The binder covers a mostly helical surface of a conserved protein from Tepidicaulis, where methionines, leucines and other nonpolar side chains lie among charged ones.

Target sequence: MQVSSGAQGVEIVQPSSIVTRKLGPGAVLPMRLDPRVLKRMERAIEKMADSYEKSLKTEIRQMLLSHDEWQAGKQEAIHAIYALAHDIRGLAGTFSRPVTGRISNALCQYLEALPHLDAADGAVVRLHVDAMFAAAMDAQEPSEEVAKATLAGLERLVGRTLEHCRPACDPARG

Starting minibinder, 66 residues: SSEKELEKFLKEFENEDDEAFQRIIRLVYLAIFKDEFKKYLDDLIEIFKELLIIKITGSSKKRIKQ

Computed backbone of the complex, before any changes:
């Protein structure tokens, strides 16, 4: 369902007082509504894409390094893993990495289901990070069929792992 | 300091359902917090303003959709 071009029947509406108040006195906004705004956003994403791809790969490599540090006893490293996963969850899909983003979301949901990050299972976290690495380092992400199977396997592993948590755990099943 | 005010303003819209609107908000956050993306901030703010007008205009016309 495509948005109409908006040229015909476009109505000029004054910005709401919240927009004017928040953006300051120079916030007179364009009166024209057309799909060019969406194209401008896509061009901005295209300009940013090479930089984001490098940043994403750097962050996933940092997650692997942080996992090694965590397993060696540095407890803060699991918090670094969570912070990186949270950022990737929000942006990877915008930059043509929706599978990487979905895997990162699954990792975030697992970690958020724990009473504290110290309760995280090292092997479960590692499998999520390895899946993110595989999805992000290749030129193309896995097919939807492979992505669904991967996410289903991770979800099953998480479910079994959380089942063994003590009753003080209160995992959200999603 | 005006970036902090922009950040507070963007938080009021974090729960919007519109995918394009959520995408631009995340891009503005990226440009605020990471120096290598800072050069895109002005352009992204202009896109955000234009999408906000479209959102407000669409909401006015679809007031009856309830």

Every structure and binding effect here is computed rather than measured. Each design mutates the running best, initially the starting binder, and only predicted improvements are carried forward. Mutations always refer to the binder.

## Design 1: L44->Y

Q: L44 sits in helix 3, and its contacts are unknown because the starting binder has no reliable placement on the target. Would L44->Y hurt the binder's grip?

A: Yes, it is predicted to weaken binding. The variant cannot be placed reliably either, so contacts offer no explanation.

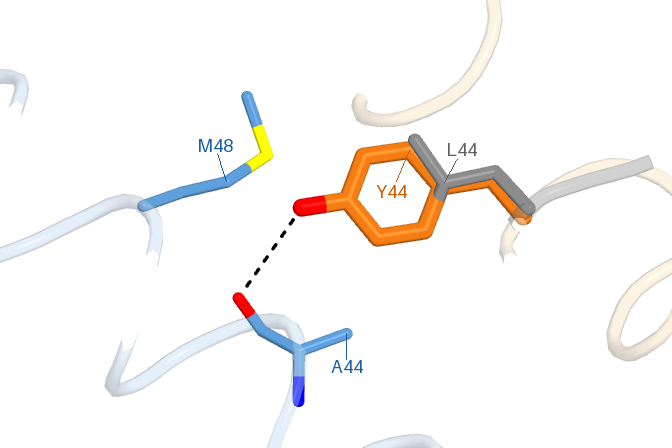
L44->Y is shown near target A44 and M48, with the old side chain gray, the new one orange and target residues blue. Throughout, dashed lines are the polar contacts of just the one model drawn; a bond that most other predictions lack is treated as absent in the text.

## Design 2: K49->R

Q: K49, also in helix 3, has no established partners. Does K49->R leave the target bound more firmly?

A: No, about as firmly, by prediction. The positive charge is preserved, and the binder's position remains uncertain.

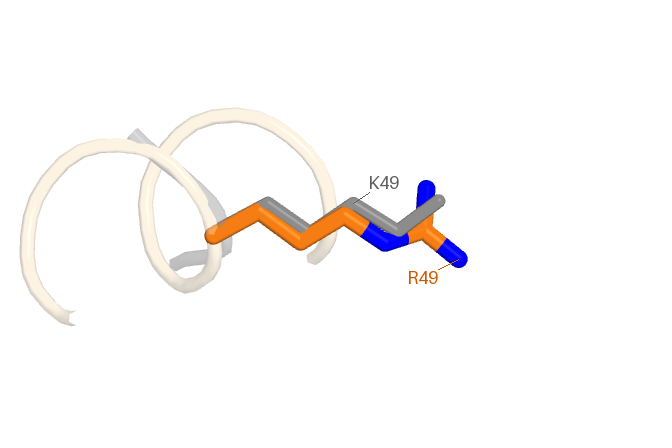
K49->R is shown with no target residue close enough to draw.

## Design 3: R23->D + K49->E

Q: R23->D + K49->E reverses charges in helices 2 and 3, where the original contacts are unknown. Which binds more tightly, this variant or the running best?

A: Neither; their predicted binding looks equivalent. D23 hydrogen-bonds to target T94, while E49 finds no lasting partner. The starting binder remains the running best.

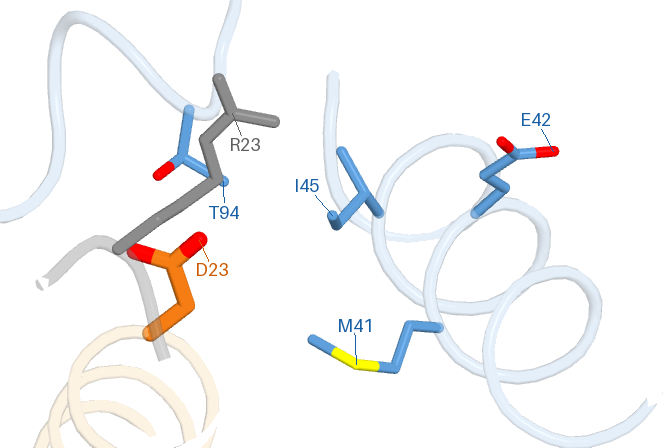
R23->D is shown with target M41, E42, I45 and T94.

## Design 4: D17->K + L51->M

Q: D17 lies in a loop and L51 in helix 3, both without known contacts. Evaluate D17->K + L51->M: better binder, worse binder, or equivalent?

A: A far better binder in the prediction, and both mutations are kept. M51 nestles against target M31, L33, V37 and M41, while K17 makes no consistent contact. Flexible methionine plausibly suits this nonpolar patch, but neither mutation is tested alone, so the credit belongs to the pair.

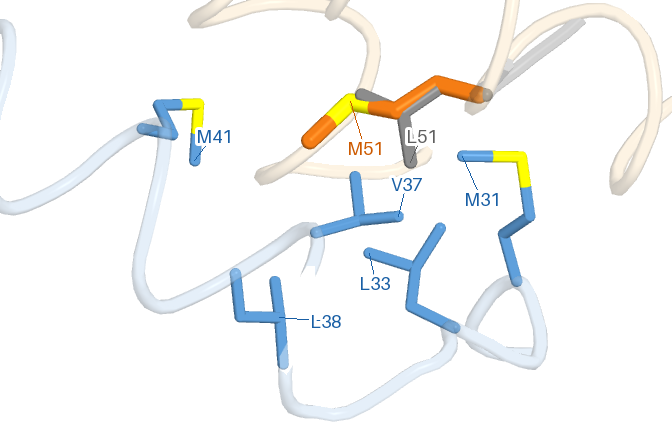
L51->M is shown with target M31, L33, V37, L38 and M41.

## Design 5: E50->K

Q: In helix 3, E50 rests against target V37 and forms a salt bridge with target R40. Does E50->K help or hurt?

A: It hurts predicted binding greatly. The binder no longer settles into a dependable position, probably because lysine turns attraction to R40 into repulsion.

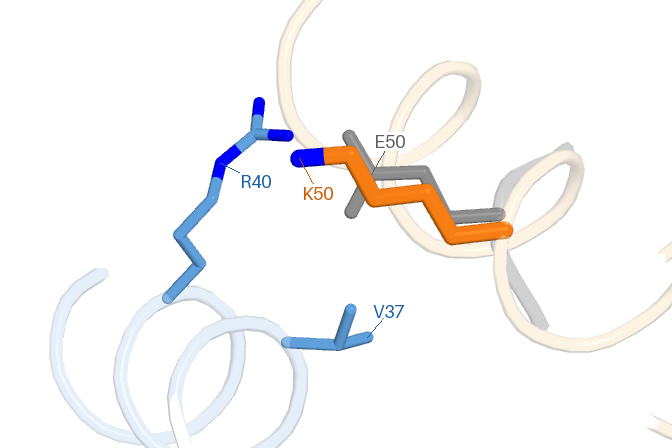
E50->K is shown with target V37 and R40.

## Design 6: A20->D

Q: A20, in helix 2, only grazes target L33, L38 and M41. Does A20->D favour binding or disfavour it?

A: It favours predicted binding and joins the running best. The binder shifts, and D20 sits against target L38 and M41. With such nonpolar partners, the gain may come from added reach more than from charge.

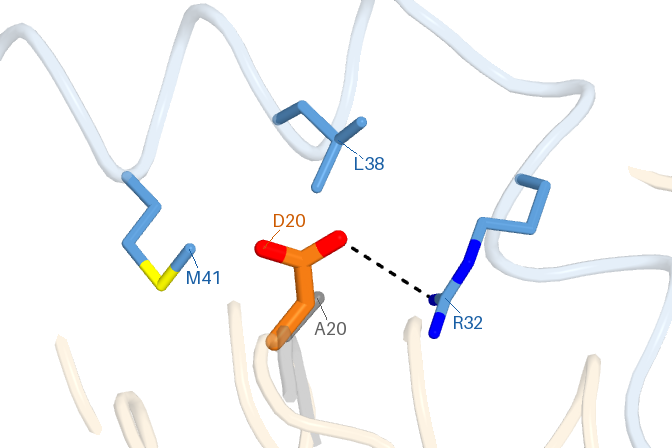
A20->D is shown with target R32, L38 and M41.

## Design 7: L44->M

Q: L44 now leans on target M48. Would L44->M hurt the binder's grip?

A: Yes, it is expected to weaken binding sharply. M44 meets target A44 instead, the binder moves, and its F37 loses contact with target S55. Leucine's branched shape may seat helix 3 in a way that neither methionine nor the earlier tyrosine reproduces.

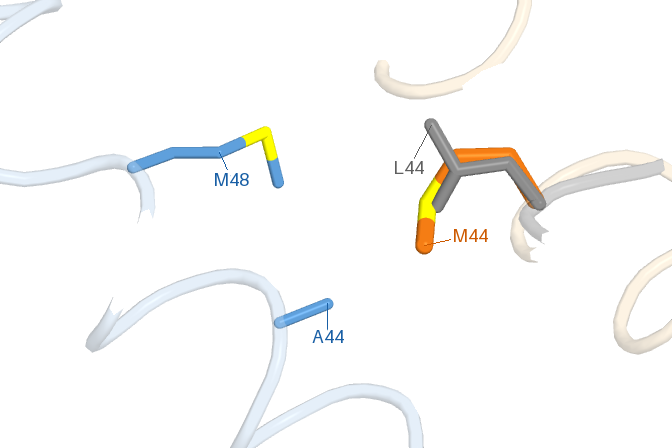
L44->M is shown with target A44 and M48.

## Design 8: E3->L

Q: E3, in helix 1, has no regular contact with the target. I'm curious: does E3->L leave the target bound more firmly?

A: No, the computed grip is about as firm. The binder shifts, but L3 also stays clear of the target, so its nonpolar surface presumably adds nothing to the interface.

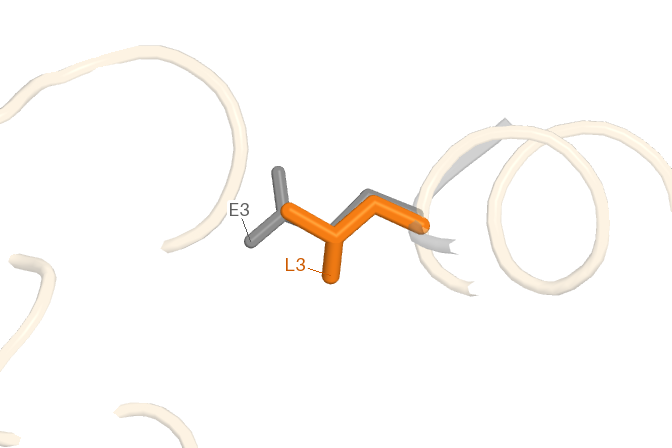
E3->L is shown with no target residue nearby.

## Design 9: L6->Y

Q: L6 is another helix 1 residue without a stable target contact. Compare L6->Y with the running best: which binds more tightly?

A: The running best, by a wide predicted margin. The binder moves and Y6 gains no target partner, so direct contacts do not explain the loss. The larger ring might disturb packing between the binder's own helices.

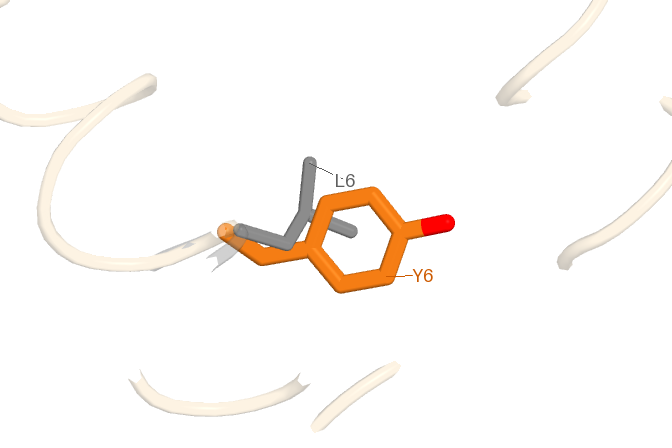
L6->Y is shown without any neighbouring target residue.

## Design 10: D43->E

Q: D43, in helix 3, forms a salt bridge with target R40. Does D43->E make a better binder, a worse one, or an equivalent?

A: A better one, as modelled, and it becomes the running best. The binder adjusts, and E43 pairs with target K47 instead. Glutamate carries the same charge on a longer arm, which probably allows a more comfortable pairing.

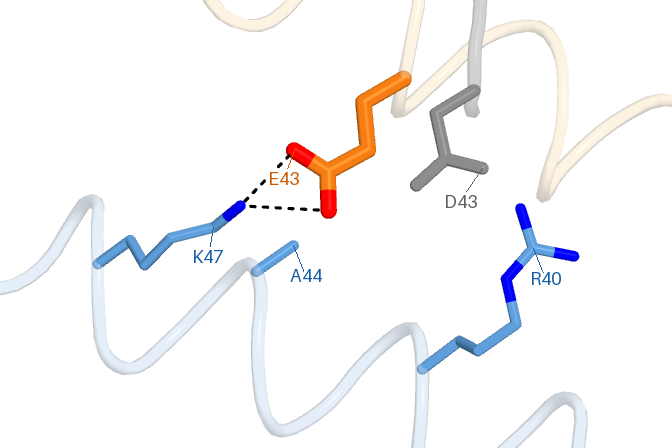
D43->E is shown with target R40, A44 and K47.

## Design 11: Y40->F + M51->F

Q: In helix 3, Y40 lies against target K47 and M48 and hydrogen-bonds to the K47 backbone, while M51 contacts target L33, V37 and M41. Does Y40->F + M51->F help or hurt?

A: It hurts, according to the prediction. In the shifted complex, F40 keeps the packing but lacks the hydrogen bond, and F51 adds target L38 to methionine's contacts. The missing hydroxyl, the rigid ring at 51, or both could be responsible.

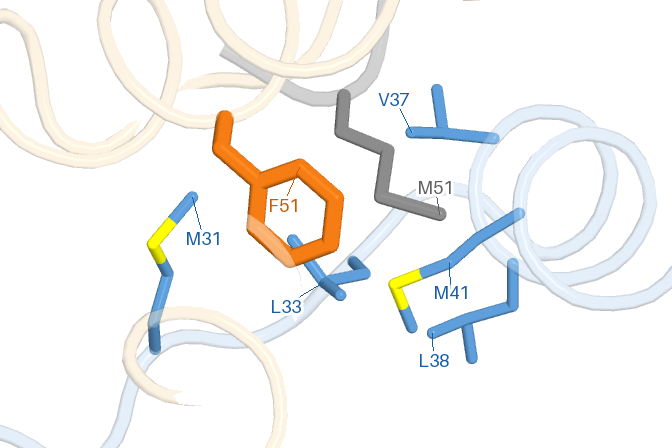
M51->F is shown with target M31, L33, V37, L38 and M41.

## Design 12: I47->A

Q: I47, in helix 3, presses against target R40 and M41. Does I47->A favour binding or disfavour it?

A: It strongly disfavours predicted binding, leaving the binder without a trustworthy placement. Alanine is probably too small to cover M41 and the nonpolar stem of R40.

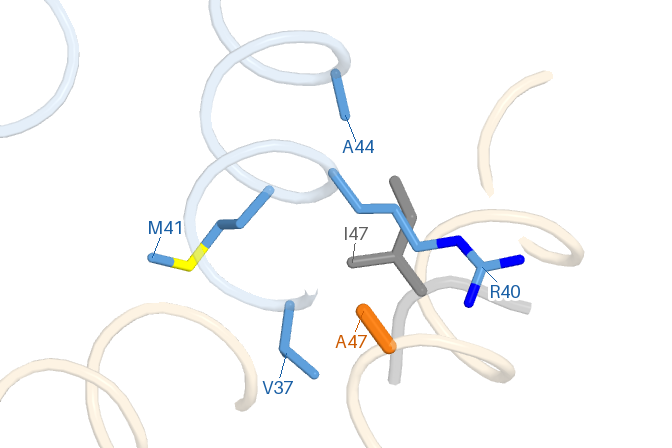
I47->A is shown with target V37, R40, M41 and A44.

## Design 13: E16->D + I45->V

Q: Neither loop residue E16 nor helix 3 residue I45 consistently touches the target. Would E16->D + I45->V hurt the binder's grip?

A: No, it is predicted to improve it, and both mutations are kept. Neither new residue engages the target, but the binder resettles: M51 gains target M31, I54 trades target L33 for D34, and R63 approaches the like-charged target R36. The benefit seems indirect and cannot be assigned to either mutation.

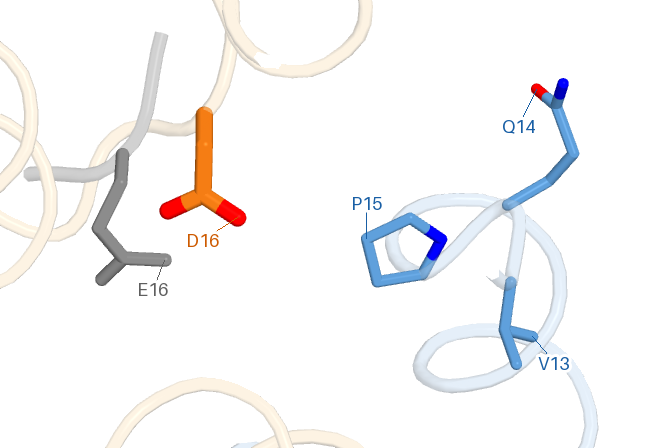
E16->D is shown with target V13, Q14 and P15.

## Design 14: K62->R

Q: K62 sits in the binder's terminal loop with no persistent target partner. Does K62->R leave the target held more firmly?

A: No, just as firmly in the model. R62 also finds no partner. A shift separates binder I54 from target V37 and binder R63 from target R36, perhaps offsetting lost packing with reduced repulsion.

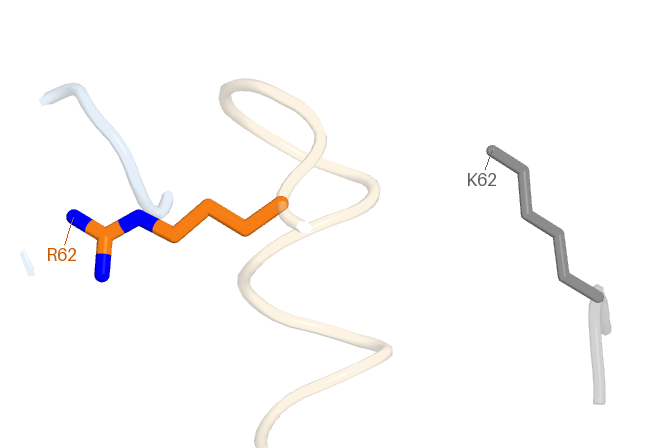
K62->R is shown with no target residue within drawing range.

## Design 15: D20->I

Q: D20 now lies against target M31 and L38. Compare D20->I with the running best: which binds more tightly?

A: Neither; the predictions look equivalent, so aspartate stays. The binder shifts, I20 retains only target L38, and binder R63 leaves target R36. Isoleucine matching aspartate supports the idea that size matters more here than charge.

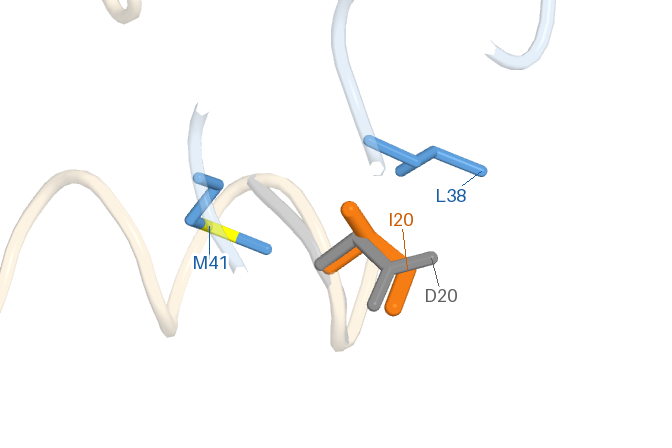
D20->I is shown with target L38 and M41.

## Design 16: Y40->L

Q: Y40 still contacts target K47 and M48 and hydrogen-bonds to the K47 backbone. Evaluate Y40->L: better binder, worse binder, or equivalent?

A: A far worse binder, by prediction. L40 touches both residues but loses the hydrogen bond. As the binder moves, R26 loses its bond to the target G90 backbone, F37 leaves target S55, and R63 leaves target R36. Both replacements tried at 40 lack the hydroxyl, suggesting that it helps anchor the binder.

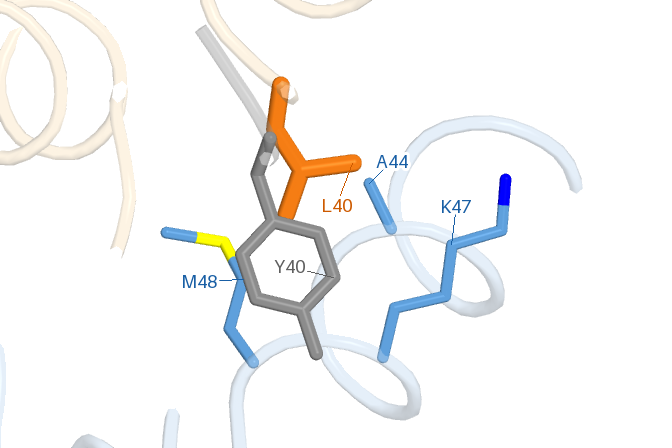
Y40->L is shown with target A44, K47 and M48.

## Design 17: K34->N + M51->E

Q: Loop residue K34 forms a salt bridge with target E59, and M51 rests on target M31, V37 and M41. Does K34->N + M51->E help or hurt?

A: It hurts computed binding severely. N34 merely brushes target S55 and E59, while E51 contacts target L33 and V37 and hydrogen-bonds to the target D34 backbone. The binder shifts, its D20 trading target L38 for L33 and its I54 losing target M31 and V37. Breaking the salt bridge and putting a charge in a nonpolar patch could both contribute.

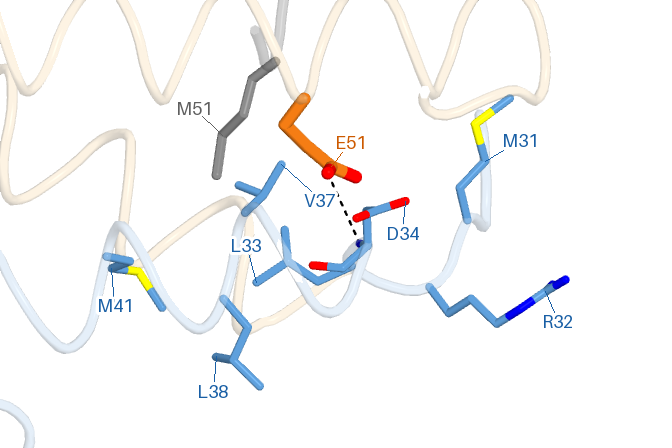
M51->E is shown with target M31, L33, D34, V37 and M41.

## Design 18: E5->R

Q: E5, in helix 1, makes no sustained target contact. Does E5->R favour binding or disfavour it?

A: Neither, the prediction suggests. The binder shifts, R5 skims target S5, and binder R63 moves away from target R36. Position 5 is probably too peripheral for its charge to matter.

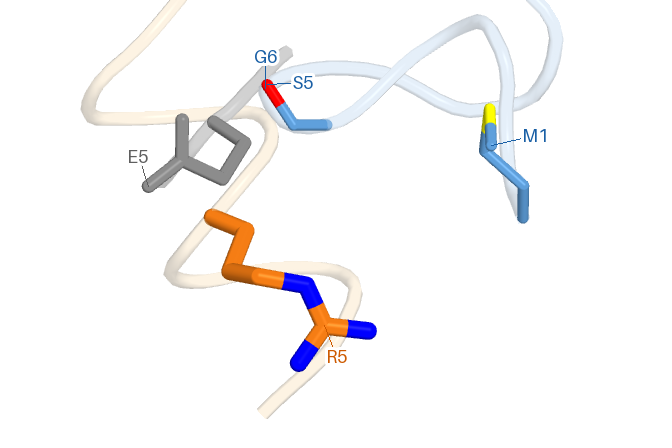
E5->R is shown with target M1, S5 and G6.

## What the target wants

The overall best is design 13, which carries E16->D + D17->K + A20->D + D43->E + I45->V + L51->M. It is predicted to bind far better than the start, with a confidently modelled interface.

Final sequence: SSEKELEKFLKEFENDKDEDFQRIIRLVYLAIFKDEFKKYLDELVEIFKEMLIIKITGSSKKRIKQ

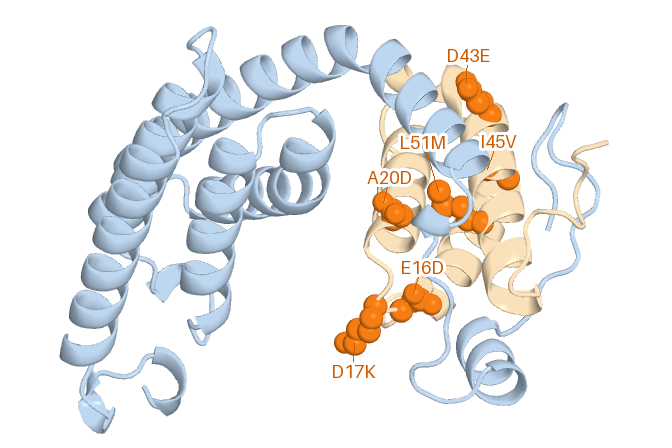
The final complex shows the target in pale blue and the binder in pale orange, with side chains that differ from the start as orange spheres.

The predictions favour a nonpolar face built from binder helices 2 and 3. It calls for leucine at 44 against target M48, a bulky side chain such as isoleucine at 47 against target R40 and M41, and probably flexible methionine at 51 against target M31, V37 and M41. Position 20, beside target L38, does better with something larger than alanine. Binder L27 and F37 also pack broadly, around target L91 and Y52 respectively, though neither is tested by mutation.

Around that face, the predictions favour matched polar groups on the binder: tyrosine at 40 for the target K47 backbone, glutamate at 43 for that lysine's charge, glutamate at 50 for target R36 and R40, and probably lysine at 34 for target E59.

The mutations tried at binder positions 3, 5, 49 and 62 offer little. The predictions argue against a positive charge at 50, a small residue at 47, losing tyrosine at 40, and possibly a charge or ring at 51. They also favour keeping leucine at 6, even though it makes no lasting contact with the target.